A phenylalanine flanked by glutamates sits on a helix near the end of the target, minor tail protein Z. It belongs to a site made of several helices and an exposed strand edge, which a 77-residue minibinder meets with one strand and two helices.

Target sequence: MFDIKTNNNINEIISNIERKEQKIRLAAIKALNKTAIWLKSKAAKEISEEKRIKLSLIRKRLRIFKVKTSRLEVLIRANLYDIRASTIGKIQKTRRGSKVGKHEFIGGFAAVMPKGNSGMFKREGRAALPIKEVKLPLEPEASKVIRDLVNYEVEKVFEKFFERDITENV

Starting binder: MRRRRRRRRRRDDDDDDFYIQLPLGTVLVIRFLKKKLLKLKKKLKKNKGSPPKPPEIEEVIIAVIAFILRLEEEEEE

The two are predicted to dock like this:
Amino acid sequence: MFDIKTNNNINEIISNIERKEQKIRLAAIKALNKTAIWLKSKAAKEISEEKRIKLSLIRKRLRIFKVKTSRLEVLIRANLYDIRASTIGKIQKTRRGSKVGKHEFIGGFAAVMPKGNSGMFKREGRAALPIKEVKLPLEPEASKVIRDLVNYEVEKVFEKFFERDITENV
Amino acid sequence: MRRRRRRRRRRDDDDDDFYIQLPLGTVLVIRFLKKKLLKLKKKLKKNKGSPPKPPEIEEVIIAVIAFILRLEEEEEE
């Protein structure tokens, strides 16, 4: 009889510990997601400022993938391929070529290619051919921005979110 | 586990072998939980002269330890 009551108290204590572990796990998931959202936003703003490209064009290149909650992982993918000059803004002629937004491309010109694709193009050397579509590189600056955020800021941001989430729920 | 296809010379390609991947996960969680565990242990020591209290802090400490051990076991997989 007395052992039966003692076993019920032990089972209740074990159950309380298991509930607390689950709450800590949920707080970790929430903190990871908030940190990923922060990292996407911060990286997009800094790349936009560094490359002088409209924020919306950079933001869509950063995607958050939430891996299964059982695996406490969140993935951010950053697509860092060159950006077409015609995507940056309206192509305007200049004395030495063409510009979009704050970017001038010497020798650049607006054209429509035989496939119907329009954009800004430039001759590759002195010959009339070949011509290539003008693009603005995002590297190496974009990778440096992201790497510096990960190396110097992400852990502090995660710790602030996790501390708050644990305090509120555990 | 960042995987990079160094095909930057294929600048006229559609898409995109040009991406980087940034996993955020278990290492951040474990590192924070170990810091939190130390704070909880200090808190428990400061209360040792207090009247007996509910075992809630002790239950939290045990839960944190159990979770750290579970996460470290999963990392071996």

All structures and binding outcomes here come from computation, and none has been measured. Each candidate adds mutations to the working design, the best binder so far, and is compared with it. Mutations always refer to the binder.

## Candidate 1

Problem: Binder F18, in a loop, touches target Y81 and forms a backbone hydrogen bond with target L80. F32, in the first helix, lies against target E159, F162, E163 and I166. What do F18D and F32Q do?

Solution: They bring a predicted gain, and both enter the working design. D18 keeps only the Y81 contact. Q32 hydrogen-bonds to target E155 and touches F158 and E159, while binder K39 gains a salt bridge to E159. Glutamine may suit this acidic surface better than phenylalanine, though neither mutation is tested alone.

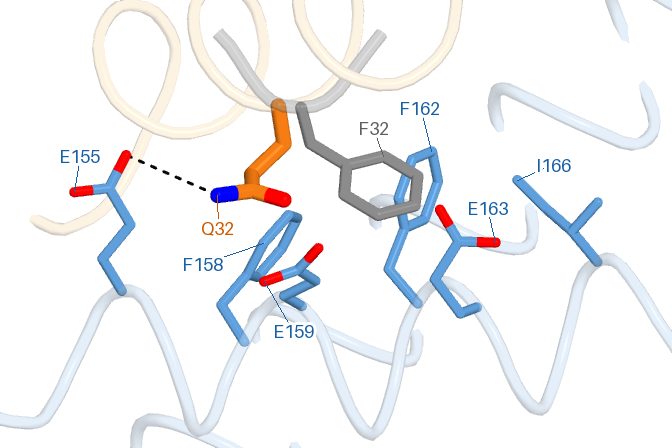
F32Q is shown with target E155, F158, E159 and F162, the old side chain in gray, the new in orange and target residues in blue. Dashes in these pictures mark polar contacts in a single prediction; the text follows the consensus of the predictions, so the two can differ.

## Candidate 2

Problem: Binder R9 has no stable target contact. L24, on the strand, rests against target T35 and A36 and pairs its backbone with target V74. How do R9F and L24M fare?

Solution: The modelled interaction gets weaker. F9 stays unengaged and M24 keeps the same partners, so these contacts do not explain the loss. Flexible methionine may fit less snugly than leucine.

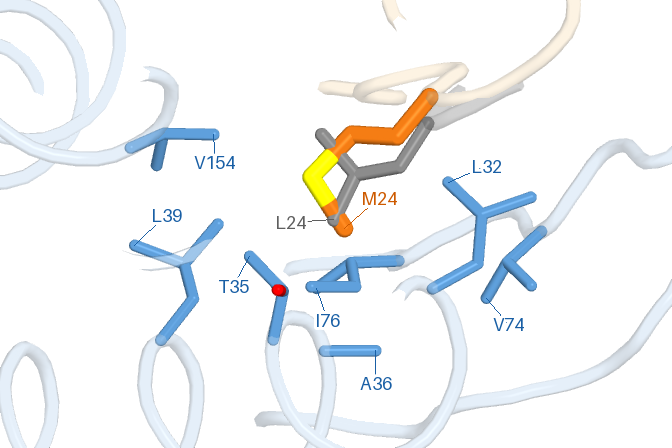
L24M is shown with target T35, A36 and V74.

## Candidate 3

Problem: In the binder's second helix, A63 touches target K20 and E21, and F67 touches target E21, I24, R25 and L72. What follows from A63L and F67Y?

Solution: The predicted loss is large, and the binder can no longer be placed reliably. Both side chains grow, so crowding between the helices is a plausible cause.

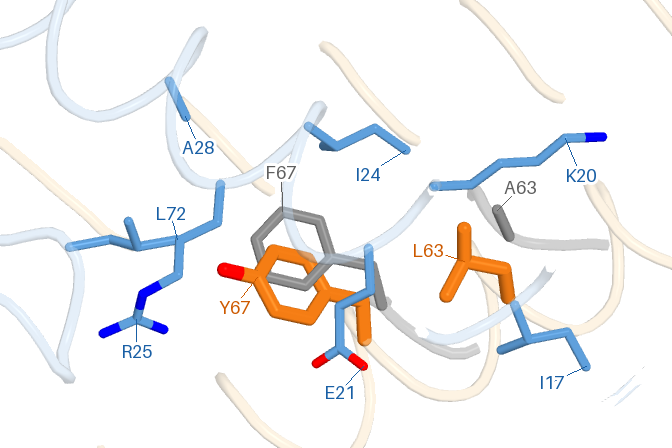
A63L and F67Y are shown with target K20, E21, I24, R25 and L72.

## Candidate 4

Problem: Binder L28, in the first helix, lies against target E155 and F158. E74, in the second, has no lasting contact. What happens with L28V and E74D?

Solution: The pair is expected to reduce affinity sharply. V28 retains both partners and D74 just grazes target S70, which leaves the size of the loss unexplained. Valine's shorter reach and poorer fit to helical geometry may contribute.

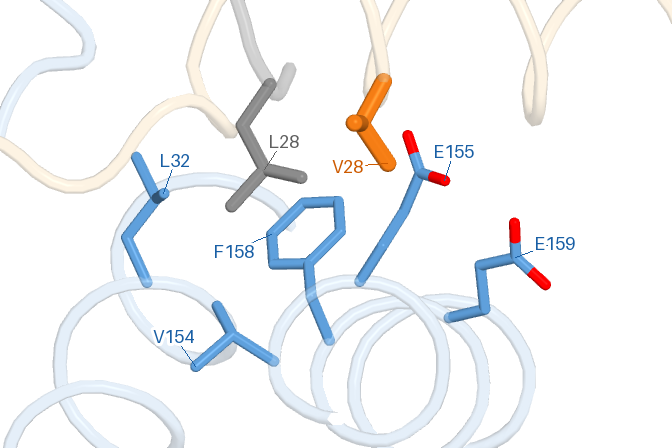
L28V is shown with target E155 and F158.

## Candidate 5

Problem: Binder L22, on the strand, pairs its backbone with target I76 and touches target I146. V64, in the second helix, brushes target I24. What is the effect of L22S and V64I?

Solution: Predicted binding is about unchanged, and the working design stays. S22 loses I146 but keeps the backbone bond, and I64 still only brushes I24. Binder D18 gains a backbone bond to target L80, which may compensate. At position 22, the backbone seems to matter more than the side chain.

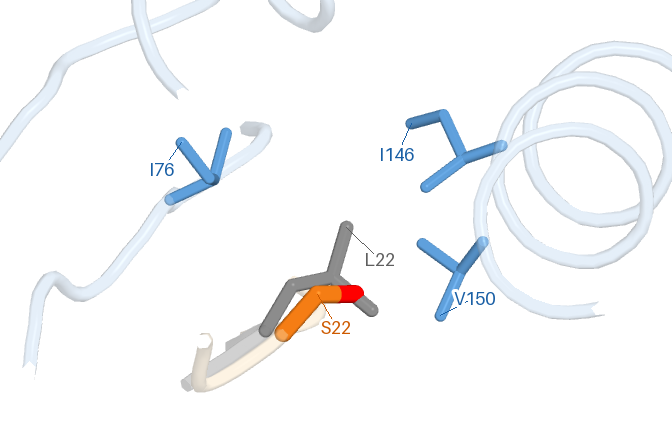
L22S is shown with target I76 and I146.

## Candidate 6

Problem: Binder D14 sits in a loop without a regular partner. K35, in the first helix, forms a salt bridge with target E159. How do D14G and K35L affect the complex?

Solution: The result is a predicted loss. Neither new residue holds a target contact. Leucine cannot pair with a carboxylate, so the missing salt bridge is the likely cause.

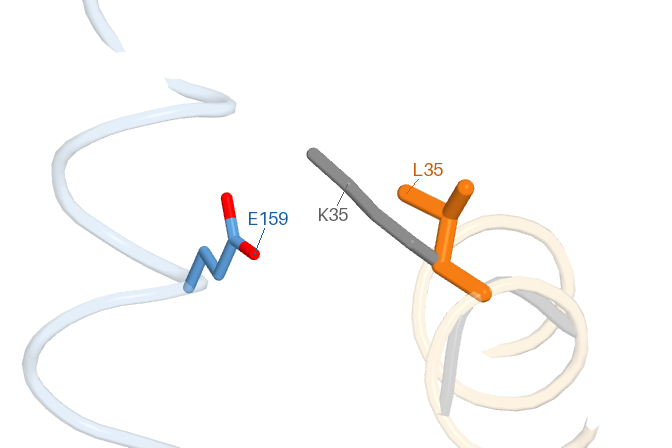
K35L is shown with target E159.

## Candidate 7

Problem: Binder R8 has no stable contact, and V64 only skims target I24. What do R8Q and V64E do?

Solution: The modelled interaction gets much weaker. Q8 remains free and E64 still skims I24, but binder K36 loses its salt bridge to target E163. Since isoleucine was tolerated at position 64, a charge beside this nonpolar surface may be the trouble.

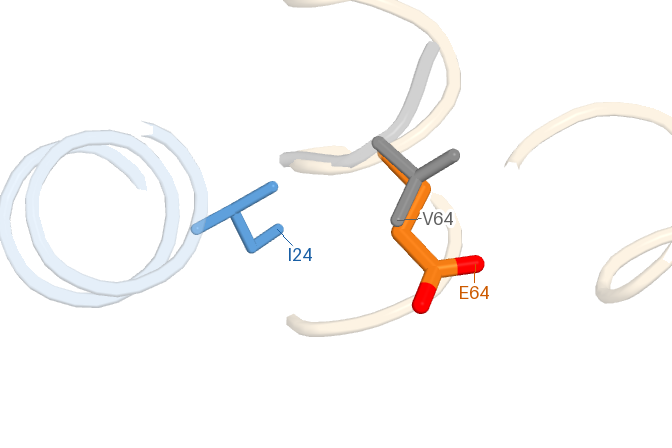
V64E is shown with target I24.

## Candidate 8

Problem: Binder R4 lies in a loop with no consistent partner. L33, in the first helix, meets target F162. How do R4Q and L33E turn out?

Solution: A large predicted loss follows, with no dependable binding arrangement. Glutamate probably suits this aromatic neighbor poorly, because burying a charge costs it favorable contacts with water.

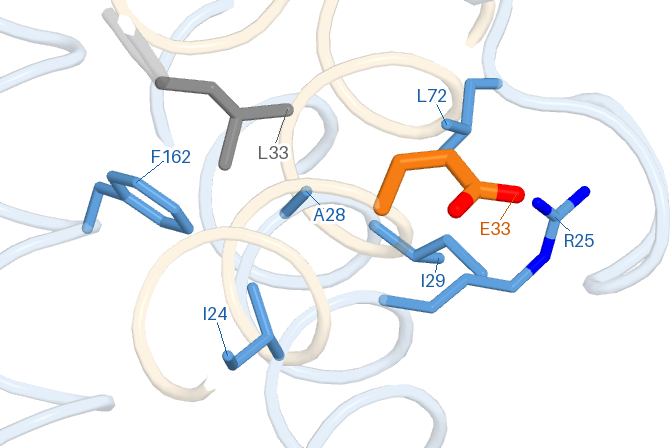
L33E, laid onto the earlier design's pose, is shown with target I24, A28, L72 and F162.

## Candidate 9

Problem: Neither binder D16, in a loop, nor E74, in the second helix, holds a target contact. What comes of D16N and E74Y?

Solution: These mutations are expected to reduce affinity. N16 stays unengaged, Y74 reaches target R71, and binder K35 sits less closely against target E159. The cause is unclear, but an added contact does not guarantee a predicted gain.

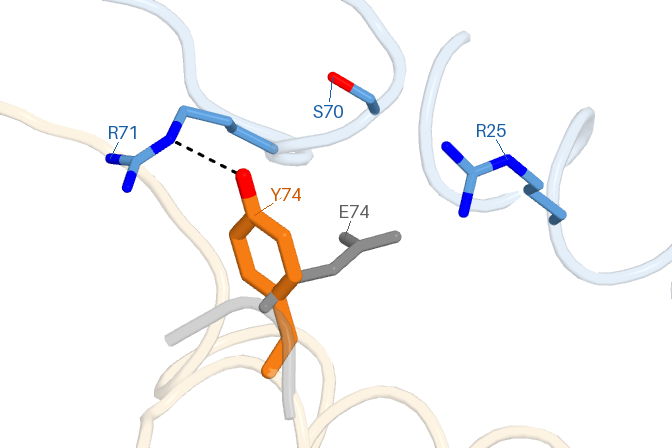
E74Y is shown with target R25, S70 and R71.

## Candidate 10

Problem: Binder Q21, on the strand, touches target L75. F67 nestles among target E21, I24, R25 and L72. What happens with Q21F and F67H?

Solution: The modelled interaction weakens greatly. F21 adds a contact with target R77, but H67 merely grazes E21 and loses its other partners. Smaller, more polar histidine probably covers this patch poorly.

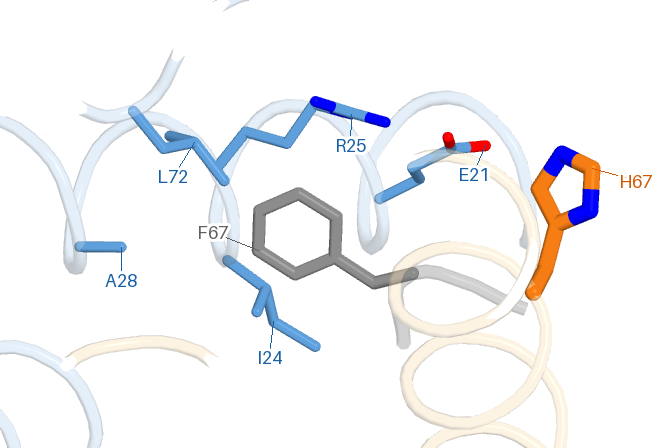
F67H is shown with target E21, I24, R25 and L72.

## Candidate 11

Problem: Binder K36, in the first helix, forms a salt bridge with target E163 and touches target I166. E56, in the second, brushes target K20. How do K36H and E56K fare?

Solution: There is a predicted loss, even though binder K39 gains a salt bridge to E163. H36 keeps both partners, but its own salt bridge becomes a hydrogen bond, and K56 still brushes K20. Mostly neutral histidine may attract glutamate less, and the neighboring lysines may repel.

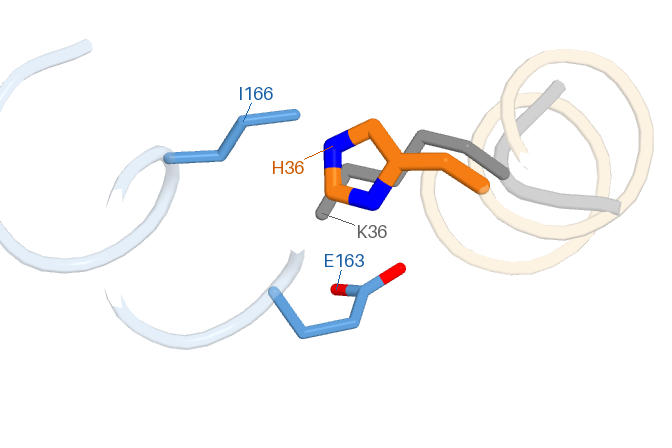
K36H is shown with target E163 and I166.

## Candidate 12

Problem: Binder M1 has no stable contact. E59, in the second helix, hydrogen-bonds to target N16, touches I17 and forms a salt bridge with K20. What follows from M1L and E59W?

Solution: Expected affinity falls steeply, and the model finds no trustworthy placement. Tryptophan cannot form the salt bridge, and its bulk may push the helices apart.

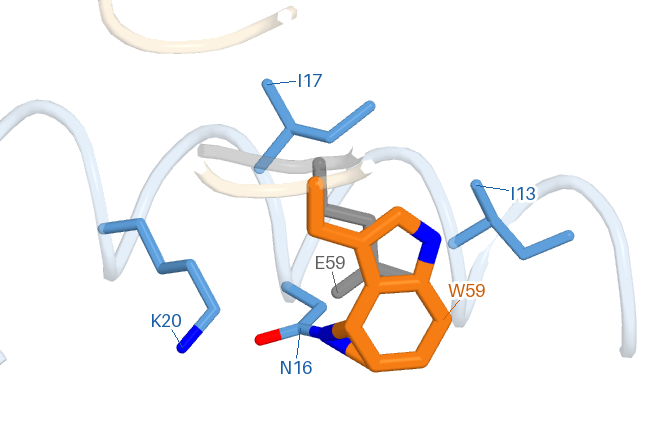
E59W is shown with target N16, I17 and K20.

## Candidate 13

Problem: Binder D15, in a loop, has no lasting partner, while E59 engages target N16, I17 and K20. What is the effect of D15Q and E59D?

Solution: The modelled interaction gets weaker. Q15 picks up target Y81. D59 still touches I17 and K20 but loses both the hydrogen bond and the salt bridge. Aspartate has the same charge as glutamate, yet appears too short to make these links.

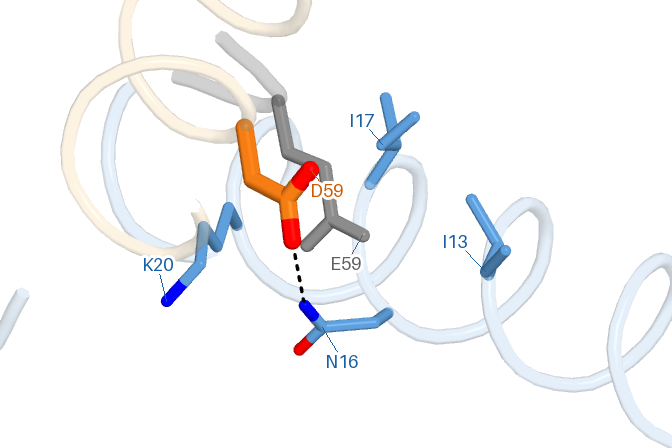
E59D is shown with target N16, I17 and K20.

## Candidate 14

Problem: On the binder's strand, I20 touches target L80 and L22 touches target I146, while their backbones pair with target A78 and I76, respectively. What do I20L and L22V do?

Solution: Together they are expected to enhance affinity, and both join the working design. The backbone bonds persist. L20 takes over the I146 contact from position 22, and binder L24 now touches I76. Valine favors strands and may help this segment settle, though the credit cannot be divided.

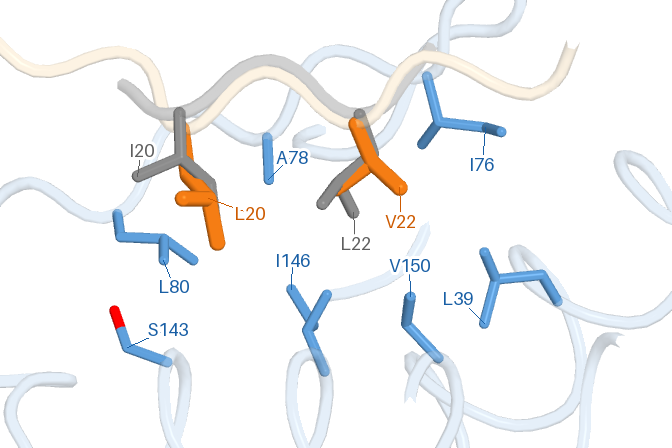
I20L and L22V are shown with target I76, A78, L80 and I146.

## Candidate 15

Problem: Binder L24 touches target T35, A36 and I76 and pairs its backbone with V74. A63 faces target K20 and E21. What comes of L24F and A63N?

Solution: The predicted loss is large. F24 reaches target L32 and L39 but leaves I76, and N63 loses E21. The salt bridges from binder K36 and K39 also disappear. Larger side chains at either position may shift the binder out of alignment.

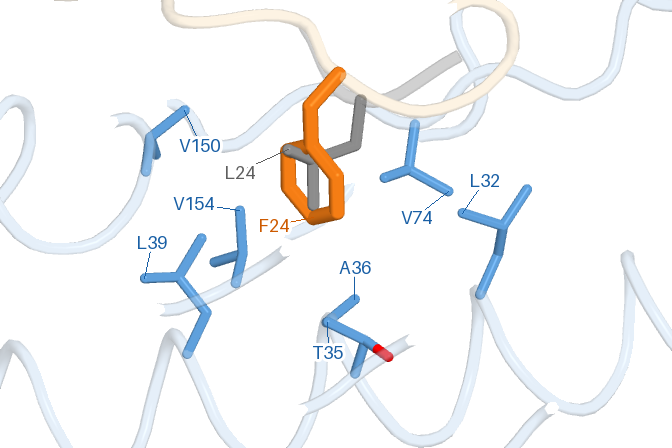
L24F is shown with target L32, T35, A36, L39 and V74.

## Candidate 16

Problem: Binder L20 touches target L80 and I146 and pairs its backbone with A78. F67 contacts target E21, I24, R25 and L72. How do L20R and F67L turn out?

Solution: Modelled binding holds about level, so the working design is retained. R20 keeps the backbone bond and L80, trading I146 for target S143. L67 keeps every partner except L72. Position 67 seems to need nonpolar coverage more than an aromatic ring, and the I146 contact appears dispensable.

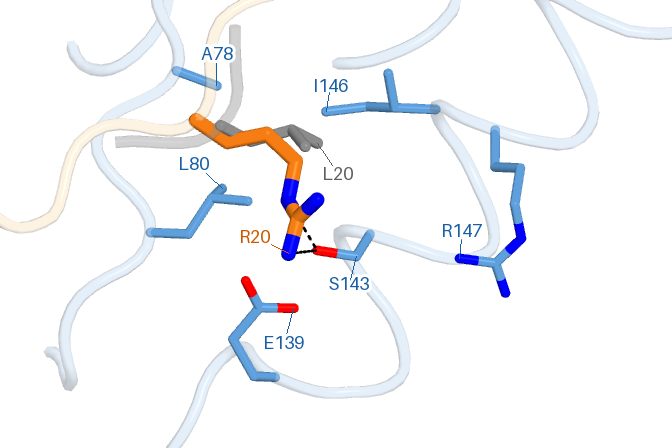
L20R is shown with target A78, L80, S143 and I146.

## What the target favors

The best design is candidate 14, which carries F18D, I20L, L22V and F32Q. It has a confidently modelled interface and a predicted gain over the start.

Final binder: MRRRRRRRRRRDDDDDDDYLQVPLGTVLVIRQLKKKLLKLKKKLKKNKGSPPKPPEIEEVIIAVIAFILRLEEEEEE

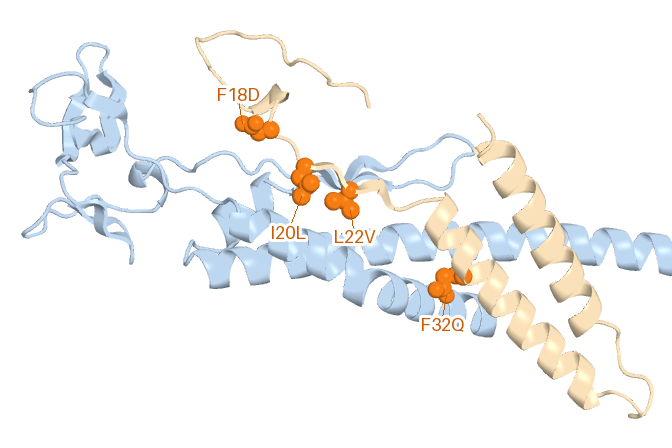
The final complex shows the target in pale blue, the binder in pale orange and side chains changed from the start as orange spheres.

Because mutations come in pairs, preferences at single positions are inferences. The predictions favor a strand whose backbone at binder positions 20, 22 and 24 pairs with target A78, I76 and V74. Leucine at 20 with valine at 22 does best, although both positions tolerate variety, and leucine is preferred at 24.

In the first helix, the predictions favor leucines at 28 and 33 against target F158 and F162, glutamine at 32, and lysines at 35, 36 and 39 facing target E159 and E163. In the second, they favor glutamate at 59 to reach target K20, a small alanine at 63, valine or isoleucine at 64, and phenylalanine or perhaps leucine at 67 over target I24.

The changes to avoid, by these predictions, are extra bulk at binder positions 24, 59 or 63, shorter side chains at 28 or 59, negative charge at 33 or 64, polar rings at 67, and removal of the charges that form salt bridges.